# Substitutions in a minibinder against a spore coat protein

The target is a spore coat protein from a Clostridiaceae bacterium.

Target sequence: MTKIGDKEIMYTLLNEHKVCASSLTNLILESSNQALRNDAAGILSRTFQHQKTIFDVMAQKGWYTVQQASPQDIYNARTETSKIQSSIGQM

Starting binder sequence: SSALEELIEIMINKFKNGGSRKALAFADLFLDEEELERFIEHYERNPDKDGEAVEKFLKVYIERLIKIFDFDDDDDD

Predicted starting complex, target first:
């Protein structure tokens, strides 16, 4: 097995936190016992915080490109939404 | 089951005491001993629907940990 670099480790950590969050959410939604739901929710909150930290570190190091919506992107989204609303209203 | 609990404990001890770069990086994914003990108690006290949900979660948790540490089994070189 080849060695894993820091960037690949951080990508794996990011993905594993996503898997963990999904599994905890499913556990919560399937659970009827409030204490169980609270225990899982506490861990879920920690998972979100750690995922955010990993995400921000990767962005700071340039390993993950964060693309912000431009004014044009926002305008295009509003225009597309208006077209859909008009289409529904004319049916 | 006791086999699942034994495996979880061994994995946690290996990662906390092993000191590998990968184990330290993935420590945030681990339930600590108190958290794991609480989930096992929930499973044992509510074996029907809530116990099934806890068991499903723990199986996914262990499967992901085992896959992560399969990459470290070759560090003997």
């Amino acid at each position: 097995m080849t060695k894993i670099g820091d960037k690949e480790i951080m990508y794996t950590l990011l993905n594993e936190h996503k898997v963990c969050a999904s599994s905890l959410t499913n556990l919560i939604l399937e659970s009827s016992n409030q204490a169980l739901r609270n225990d899982a929710a506490g861990i879920l909150s920690r998972t979100f915080q750690h995922q955010k930290t990993i995400f921000d570190v990767m962005a700071q190091k340039g390993w993950y490109t964060v693309q912000q919506a431009s004014p044009q992107d926002i305008y295009n989204a509003r225009t597309e939404t208006s077209k859909i609303q008009s289409s529904i209203g004319q049916m | 089951s006791s086999a699942l609990e034994e495996l979880i404990e061994i994995m946690i001890n290996k990662f906390k005491n092993g000191g590998s770069r990968k184990a330290l990086a993935f420590a945030d994914l681990f339930l600590d001993e108190e958290e794991l003990e609480r989930f096992i108690e929930h499973y044992e006290r509510n074996p029907d629907k809530d116990g099934e949900a806890v068991e499903k979660f723990l199986k996914v948790y262990i499967e992901r940990l085992i896959k992560i540490f399969d990459f470290d089994d070759d560090d003997d070189d």

All structures and binding outcomes here are computational predictions, and none has been measured.

## Leu29Asn and Arg38His

Q: Is the Leu29Asn, Arg38His variant a downgrade from the starting design?

A: Yes, a large predicted downgrade. The binder's loop residue Leu29 rests against target Glu16 and His17, while Arg38 in helix 2 forms a salt bridge with target Asp39. The variant cannot be placed reliably, so the starting design remains the current lead.

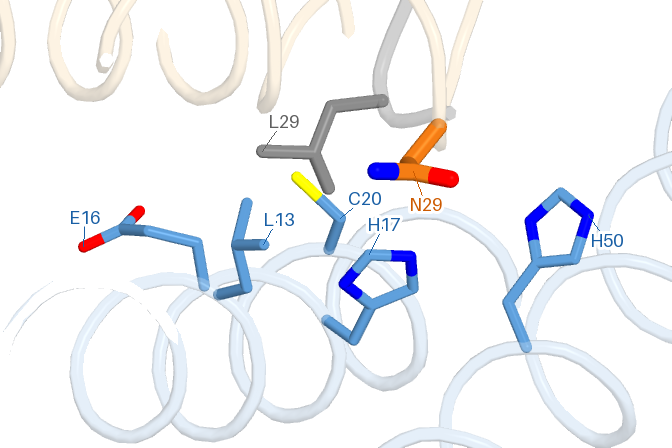
Leu29Asn, with the old side chain in gray, the new one in orange, and target residues including Glu16 and His17 in blue. Throughout, dashed lines are the polar contacts of just the one model drawn; the text goes by what most predictions agree on, which may be fewer bonds.

## Lys22Asn and His42Ser

Q: Would Lys22Asn with His42Ser tighten or loosen the grip on the target?

A: Loosen it greatly, the prediction says. The binder's loop residue Lys22 only grazes target Ile4, while His42 in helix 2 meets target Ala35 and Leu36 and hydrogen-bonds to Asp39. No dependable complex emerges, and neither substitution can be singled out.

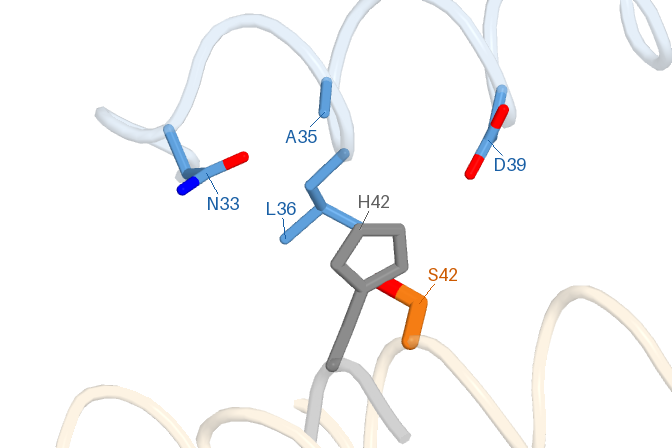
His42Ser, laid onto the earlier design's pose, near target Ala35, Leu36 and Asp39.

## Val60Ala and Arg64Phe

Q: Should the Val60Ala, Arg64Phe variant bind worse than the current lead?

A: Yes, it is predicted to bind far worse. In binder helix 3, Val60 brushes target Ser23, and Arg64 pairs with target Glu16 and lies against Val19. Phenylalanine cannot form that salt bridge, which may explain why the variant finds no clear placement.

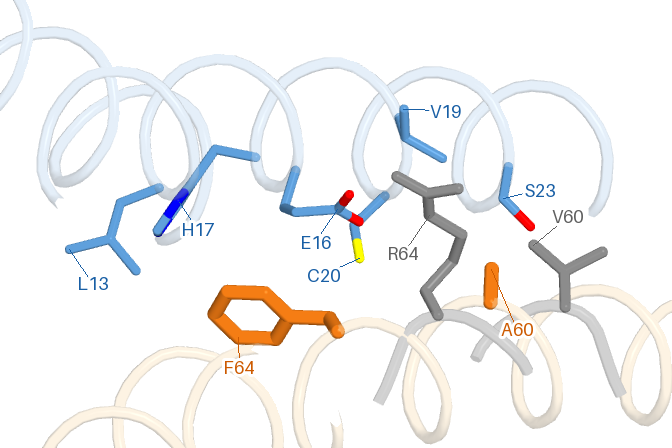
Arg64Phe and Val60Ala beside target Glu16, Val19 and Ser23.

## Arg21Val and Leu29Met

Q: Should Arg21Val with Leu29Met be considered a downgrade?

A: Yes, a predicted downgrade. In the binder's loop, Val21 gives up the arginine's salt bridge to target Asp6, and Met29 keeps the leucine's contact with target His17 but loses Glu16. The binder also shifts position. Either loss could contribute.

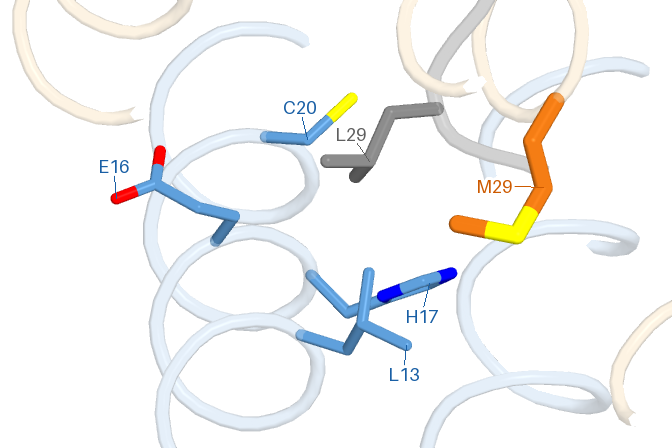
Leu29Met near target Glu16 and His17.

## Phe26His and Phe57Arg

Q: Would Phe26His and Phe57Arg strengthen or weaken the binder's hold?

A: Weaken it sharply, as modelled, leaving its position uncertain. The binder's loop residue Phe26 lies against target Thr12 and Leu13, and Phe57 in helix 3 covers target Ser23, Leu24 and Leu27. A charged arginine probably suits those leucines poorly, though it is not tested alone.

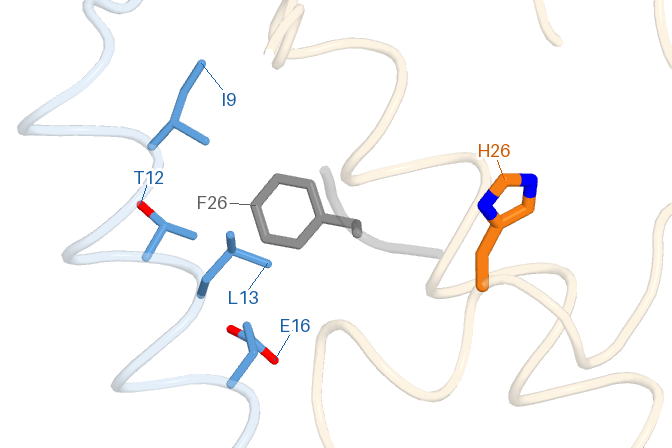
Phe26His, laid onto the earlier design's pose, near target Thr12 and Leu13.

## Glu35Thr and Asp50Gly

Q: Should we expect worse binding from Glu35Thr with Asp50Gly?

A: Yes, far worse binding is predicted, with no convincing arrangement. Glu35 in binder helix 2 touches target Ile43 and pairs with Arg46. Asp50 in helix 3 hydrogen-bonds to target Ser32 and to the backbone of Ser32 and Asn33. Both substitutions remove a carboxylate, plausibly costing polar anchors.

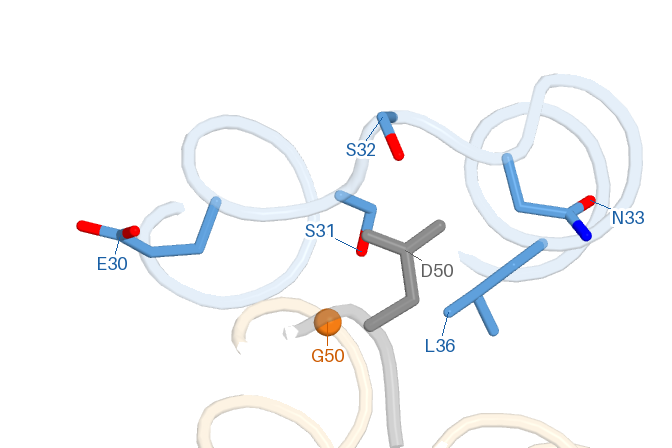
Asp50Gly beside target Ser31, Ser32 and Asn33.

## Lys22Met and Leu31Phe

Q: Is the Lys22Met, Leu31Phe variant a step down from the current lead?

A: Yes, a large computed step down. In the binder's loop, Lys22 hardly reaches target Ile4, while Leu31 sits against target Ile43. A bulkier ring might crowd that spot, but the variant's placement is too uncertain to tell.

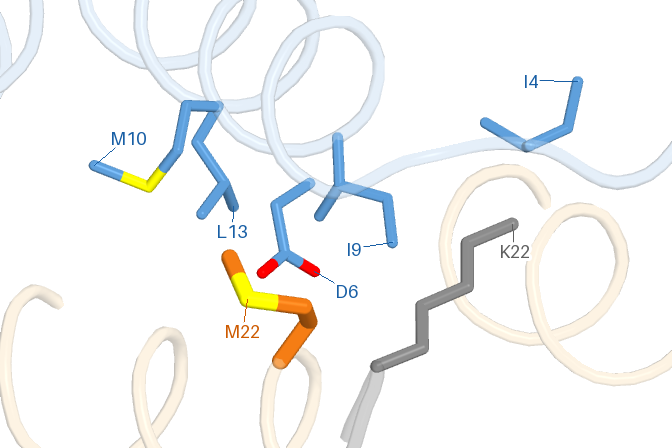
Lys22Met near target Ile4, Asp6 and Ile9.

## Asp28Glu, Ala53Ile, Val60Tyr and Arg64Lys

Q: Would Asp28Glu, Ala53Ile, Val60Tyr and Arg64Lys tighten or loosen the grip?

A: Loosen it considerably, by prediction. The binder's loop residue Asp28 contacts target His50. In helix 3, Ala53 skims target Leu27, Glu30 and Ser31, Val60 skims target Ser23, and Arg64 pairs with target Glu16. Added bulk at 53 and 60 may obstruct the fit, but four substitutions and no reliable complex leave the cause open.

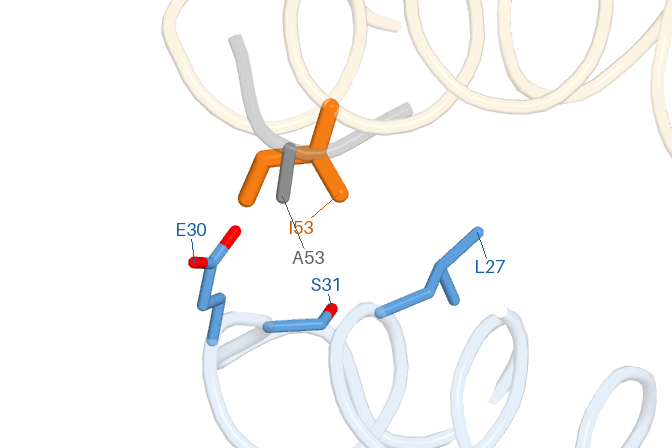
Ala53Ile beside target Leu27, Glu30 and Ser31.

## Asp50Leu and Arg64Gln

Q: Should the Asp50Leu, Arg64Gln variant bind worse than the current lead?

A: Yes, far worse in the prediction, with no settled position. In binder helix 3, leucine cannot reproduce the hydrogen bonds from Asp50 to the target's Ser32 loop, and glutamine lacks the charge that pairs Arg64 with target Glu16. Either loss may matter.

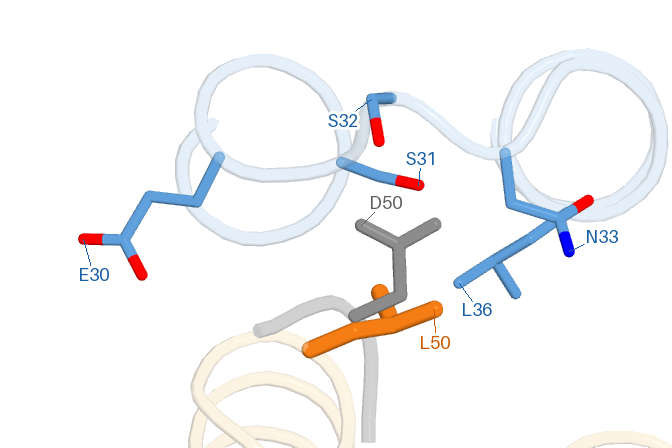
Asp50Leu near target Ser32, Asn33 and Leu36.

## Phe30Pro and Phe71Tyr

Q: Does Phe30Pro with Phe71Tyr count as a downgrade?

A: No, it is a predicted upgrade and becomes the current lead. The binder's loop residue Phe30 only brushes target Arg46, whereas Pro30 nestles against target Glu16, His17 and Cys20 and makes a backbone hydrogen bond to Arg46. In helix 3, Tyr71 loses the phenylalanine's contact with target Ile4.

The binder shifts: its Leu31 and Phe57 gain target Cys20, and its Phe39 gains target Leu24. Meanwhile its Phe26 leaves target Thr12 and Leu13, and its Leu29 leaves target Glu16. Proline may stiffen the loop in a useful shape, although its effect is not isolated.

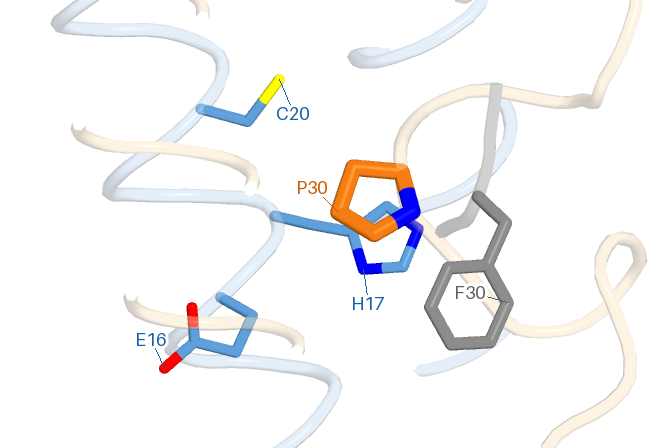
Phe30Pro, with the old binder laid onto the new pose, beside target Glu16, His17 and Cys20.

## Lys22Asn and Val54Ile

Q: Would Lys22Asn and Val54Ile tighten or loosen the grip?

A: Likely neither: predicted binding is about the same, and the current lead stays. Binder position 22 has no lasting target contact either way. In helix 3, Ile54 meets target Leu36 as the similarly branched, nonpolar valine does.

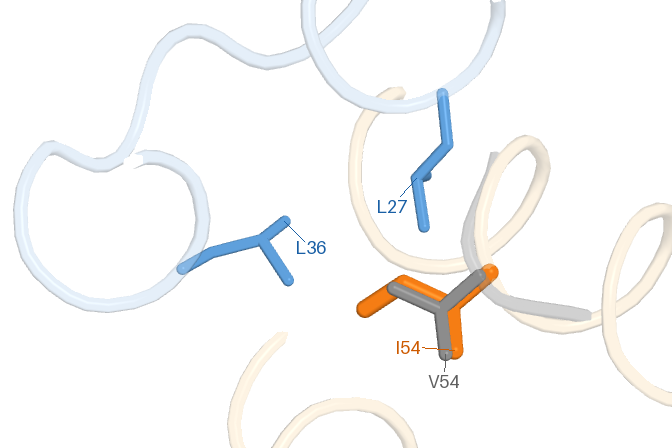
Val54Ile near target Leu27 and Leu36.

## Arg21Glu and Ala27Leu

Q: Should Arg21Glu with Ala27Leu make binding worse?

A: No, about the same binding is expected, and neither is kept. In the current lead's loop, Arg21 already lacks a stable target partner, which may explain why charge reversal is tolerated. Leu27 loses only the alanine's faint contact with target His50.

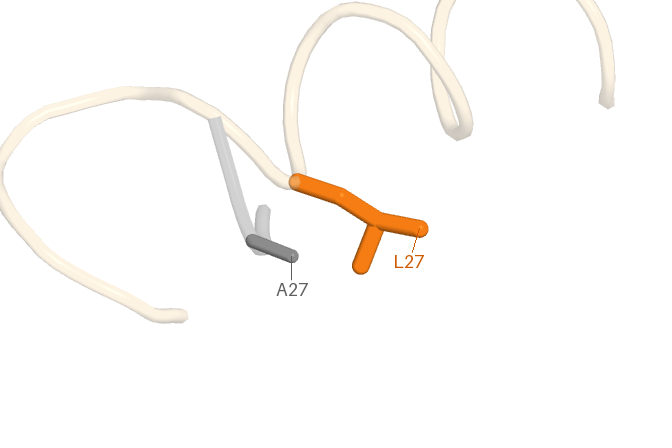
Ala27Leu, with no target residue close enough to be drawn.

## Arg38Gln and Asp50Tyr

Q: Is the Arg38Gln, Asp50Tyr variant a downgrade?

A: Yes, a large predicted one, without a trustworthy placement. Binder Arg38 now only grazes target Asp39 and Ile43, while Asp50 still hydrogen-bonds to the target's Ser32 loop. Replacing that compact carboxylate with a large ring seems the likelier cause.

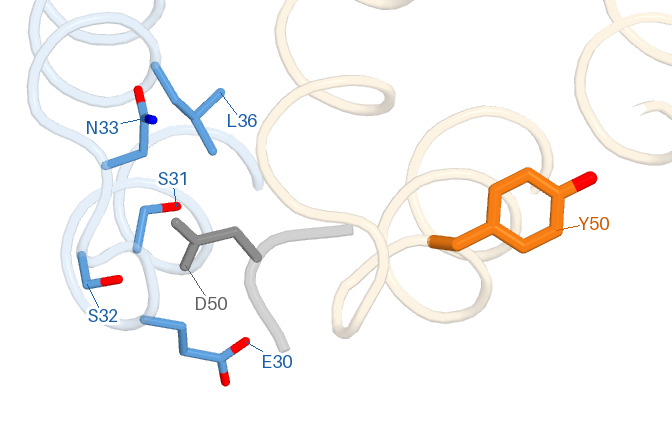
Asp50Tyr, laid onto the earlier design's pose, near target Ser31, Ser32 and Asn33.

## Arg21Gln and Pro30Asp

Q: Would Arg21Gln and Pro30Asp firm up or relax the binder's hold?

A: Relax it greatly, as computed, leaving no well-defined complex. Binder Arg21 has no regular contact to lose, so suspicion falls on position 30. Aspartate removes the proline ring from target Glu16, His17 and Cys20, and its charge may repel Glu16.

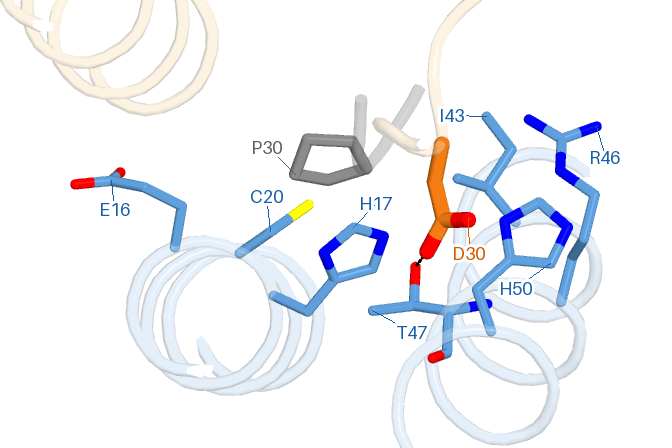
Pro30Asp near target Glu16, His17, Cys20 and Arg46.

## Pro30Tyr and Glu35Asp

Q: Should the Pro30Tyr, Glu35Asp variant bind worse than the current lead?

A: Yes, it is modelled as far worse. Binder Tyr30 retains target His17 and Cys20 but loses Glu16 and the backbone hydrogen bond to Arg46. Binder Asp35 keeps target Ile43 and the Arg46 salt bridge, with less packing. The binder's Leu31 and Phe57 both leave target Cys20, and new loop contacts with target Ile9, Leu13 and His17 apparently fail to compensate.

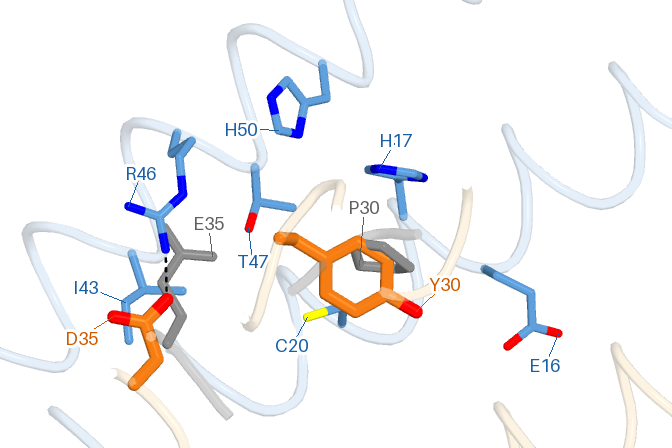
Pro30Tyr and Glu35Asp near target His17, Cys20, Ile43 and Arg46.

## Phe39Lys and Asp72Thr

Q: Should Phe39Lys with Asp72Thr be considered a step down?

A: Yes, a steep predicted drop, with the binder's position unresolved. Phe39 in binder helix 2 occupies a nonpolar patch of target Leu24, Leu27, Leu36, Ala40 and Ile43, while Asp72 in helix 3 scarcely meets target Ile9. Burying a charged lysine in that patch is probably costly.

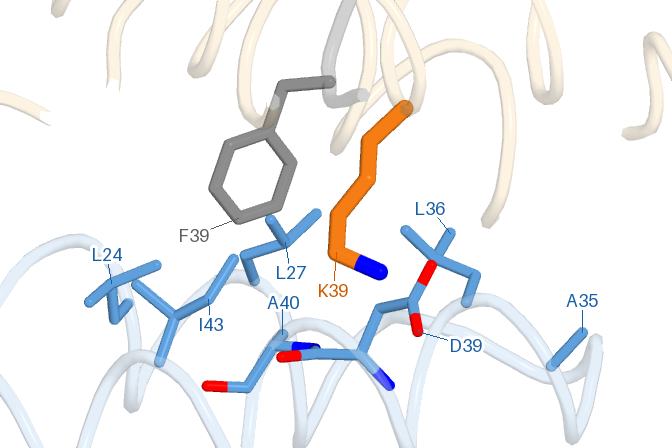
Phe39Lys, laid onto the earlier design's pose, among target Leu24, Leu27, Leu36, Ala40 and Ile43.

## Glu35Asp and Val60Asn

Q: Would Glu35Asp with Val60Asn tighten or loosen the grip?

A: Tighten it, by prediction, making this variant the current lead. Binder Asp35 preserves the contact with target Ile43 and the Arg46 salt bridge. Binder Asn60 drops a marginal contact with target Ser23, and binder Leu65 gains target Glu16. These small differences do not clearly explain the gain. Because Asp35 is tolerated here, Pro30Tyr probably accounts for the drop when those two are paired.

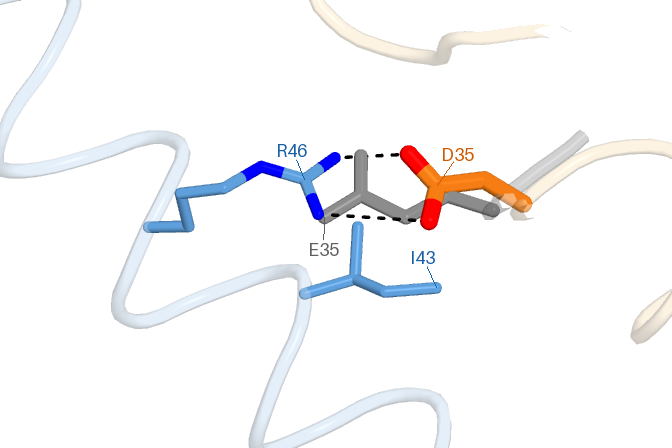
Glu35Asp beside target Ile43 and Arg46.

## Phe39Leu and Phe57Ala

Q: Should we expect worse binding from Phe39Leu with Phe57Ala?

A: Yes, it is predicted to bind worse than the current lead. Binder Leu39 reaches only Ile43 of the target's nonpolar patch. Binder Ala57 loses target Cys20, Ser23 and Leu24 and just brushes Leu27. The binder's Tyr61 and Leu65 also lose target Cys20 and Glu16, respectively. The smaller side chains likely leave this surface underfilled.

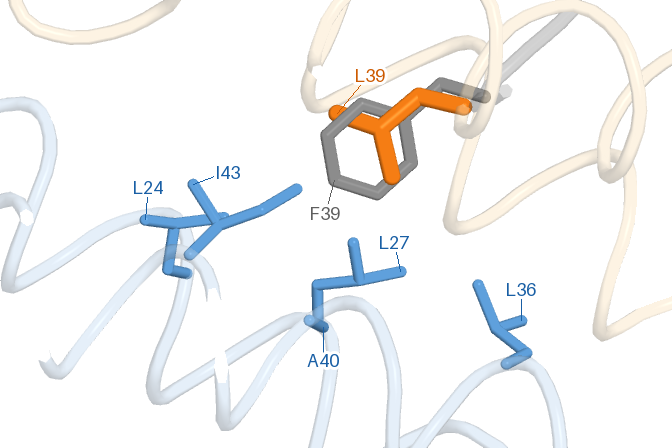
Phe39Leu near target Leu24, Leu27, Leu36 and Ile43.

## Leu24Ile, Ile40Val, His42Ser and Val54Ile

Q: Is the variant with Leu24Ile, Ile40Val, His42Ser and Val54Ile a downgrade?

A: No, it is a predicted upgrade, and all four are kept. The binder's loop residue 24 still contacts target Ile9 and Leu13, position 40 in helix 2 still has no stable target contact, and position 54 still meets target Leu36. Binder Ser42 loses target Ala35 and the Asp39 hydrogen bond, and merely skims Leu36. The contacts do not explain the improvement. His42Ser fares badly alongside Lys22Asn in the starting design, so its effect may depend on context.

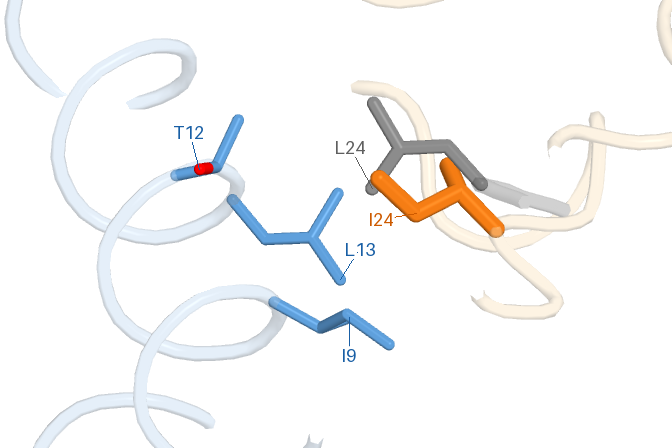
Leu24Ile near target Ile9, Thr12 and Leu13.

## The final design

This last variant is the best overall and is predicted to bind far better than the start. It carries Leu24Ile, Phe30Pro, Glu35Asp, Ile40Val, His42Ser, Val54Ile, Val60Asn and Phe71Tyr.

Final binder sequence: SSALEELIEIMINKFKNGGSRKAIAFADLPLDEEDLERFVESYERNPDKDGEAIEKFLKNYIERLIKIFDYDDDDDD

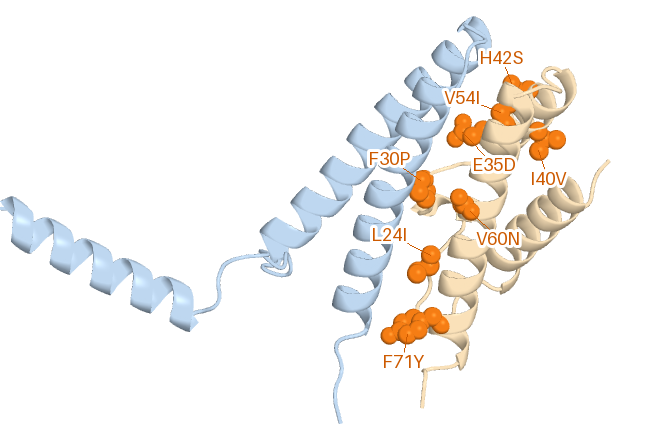
The whole final complex, with the target in pale blue, the binder in pale orange, and side chains that differ from the start as orange spheres.

## What this target wants from a binder

The predictions favor large nonpolar side chains at the center: binder Phe39 on target Leu24, Leu27, Leu36, Ala40 and Ile43, and binder Phe57 on target Ser23, Leu24 and Leu27. They also favor proline at binder position 30, against target Glu16, His17 and Cys20. Branched nonpolar residues suit binder position 24, on target Ile9 and Leu13, and position 54, on target Leu36.

Around this core, the favored designs keep matched polar partners. Binder Asp50 hydrogen-bonds to target Ser32 and Asn33, an acidic residue at binder position 35 pairs with target Arg46, and binder Arg64 pairs with target Glu16.

Because every variant combines substitutions, these preferences remain inferences. The predictions argue against charged or smaller side chains at binder positions 39 and 57, aspartate or tyrosine at 30, and replacing Asp50 or Arg64.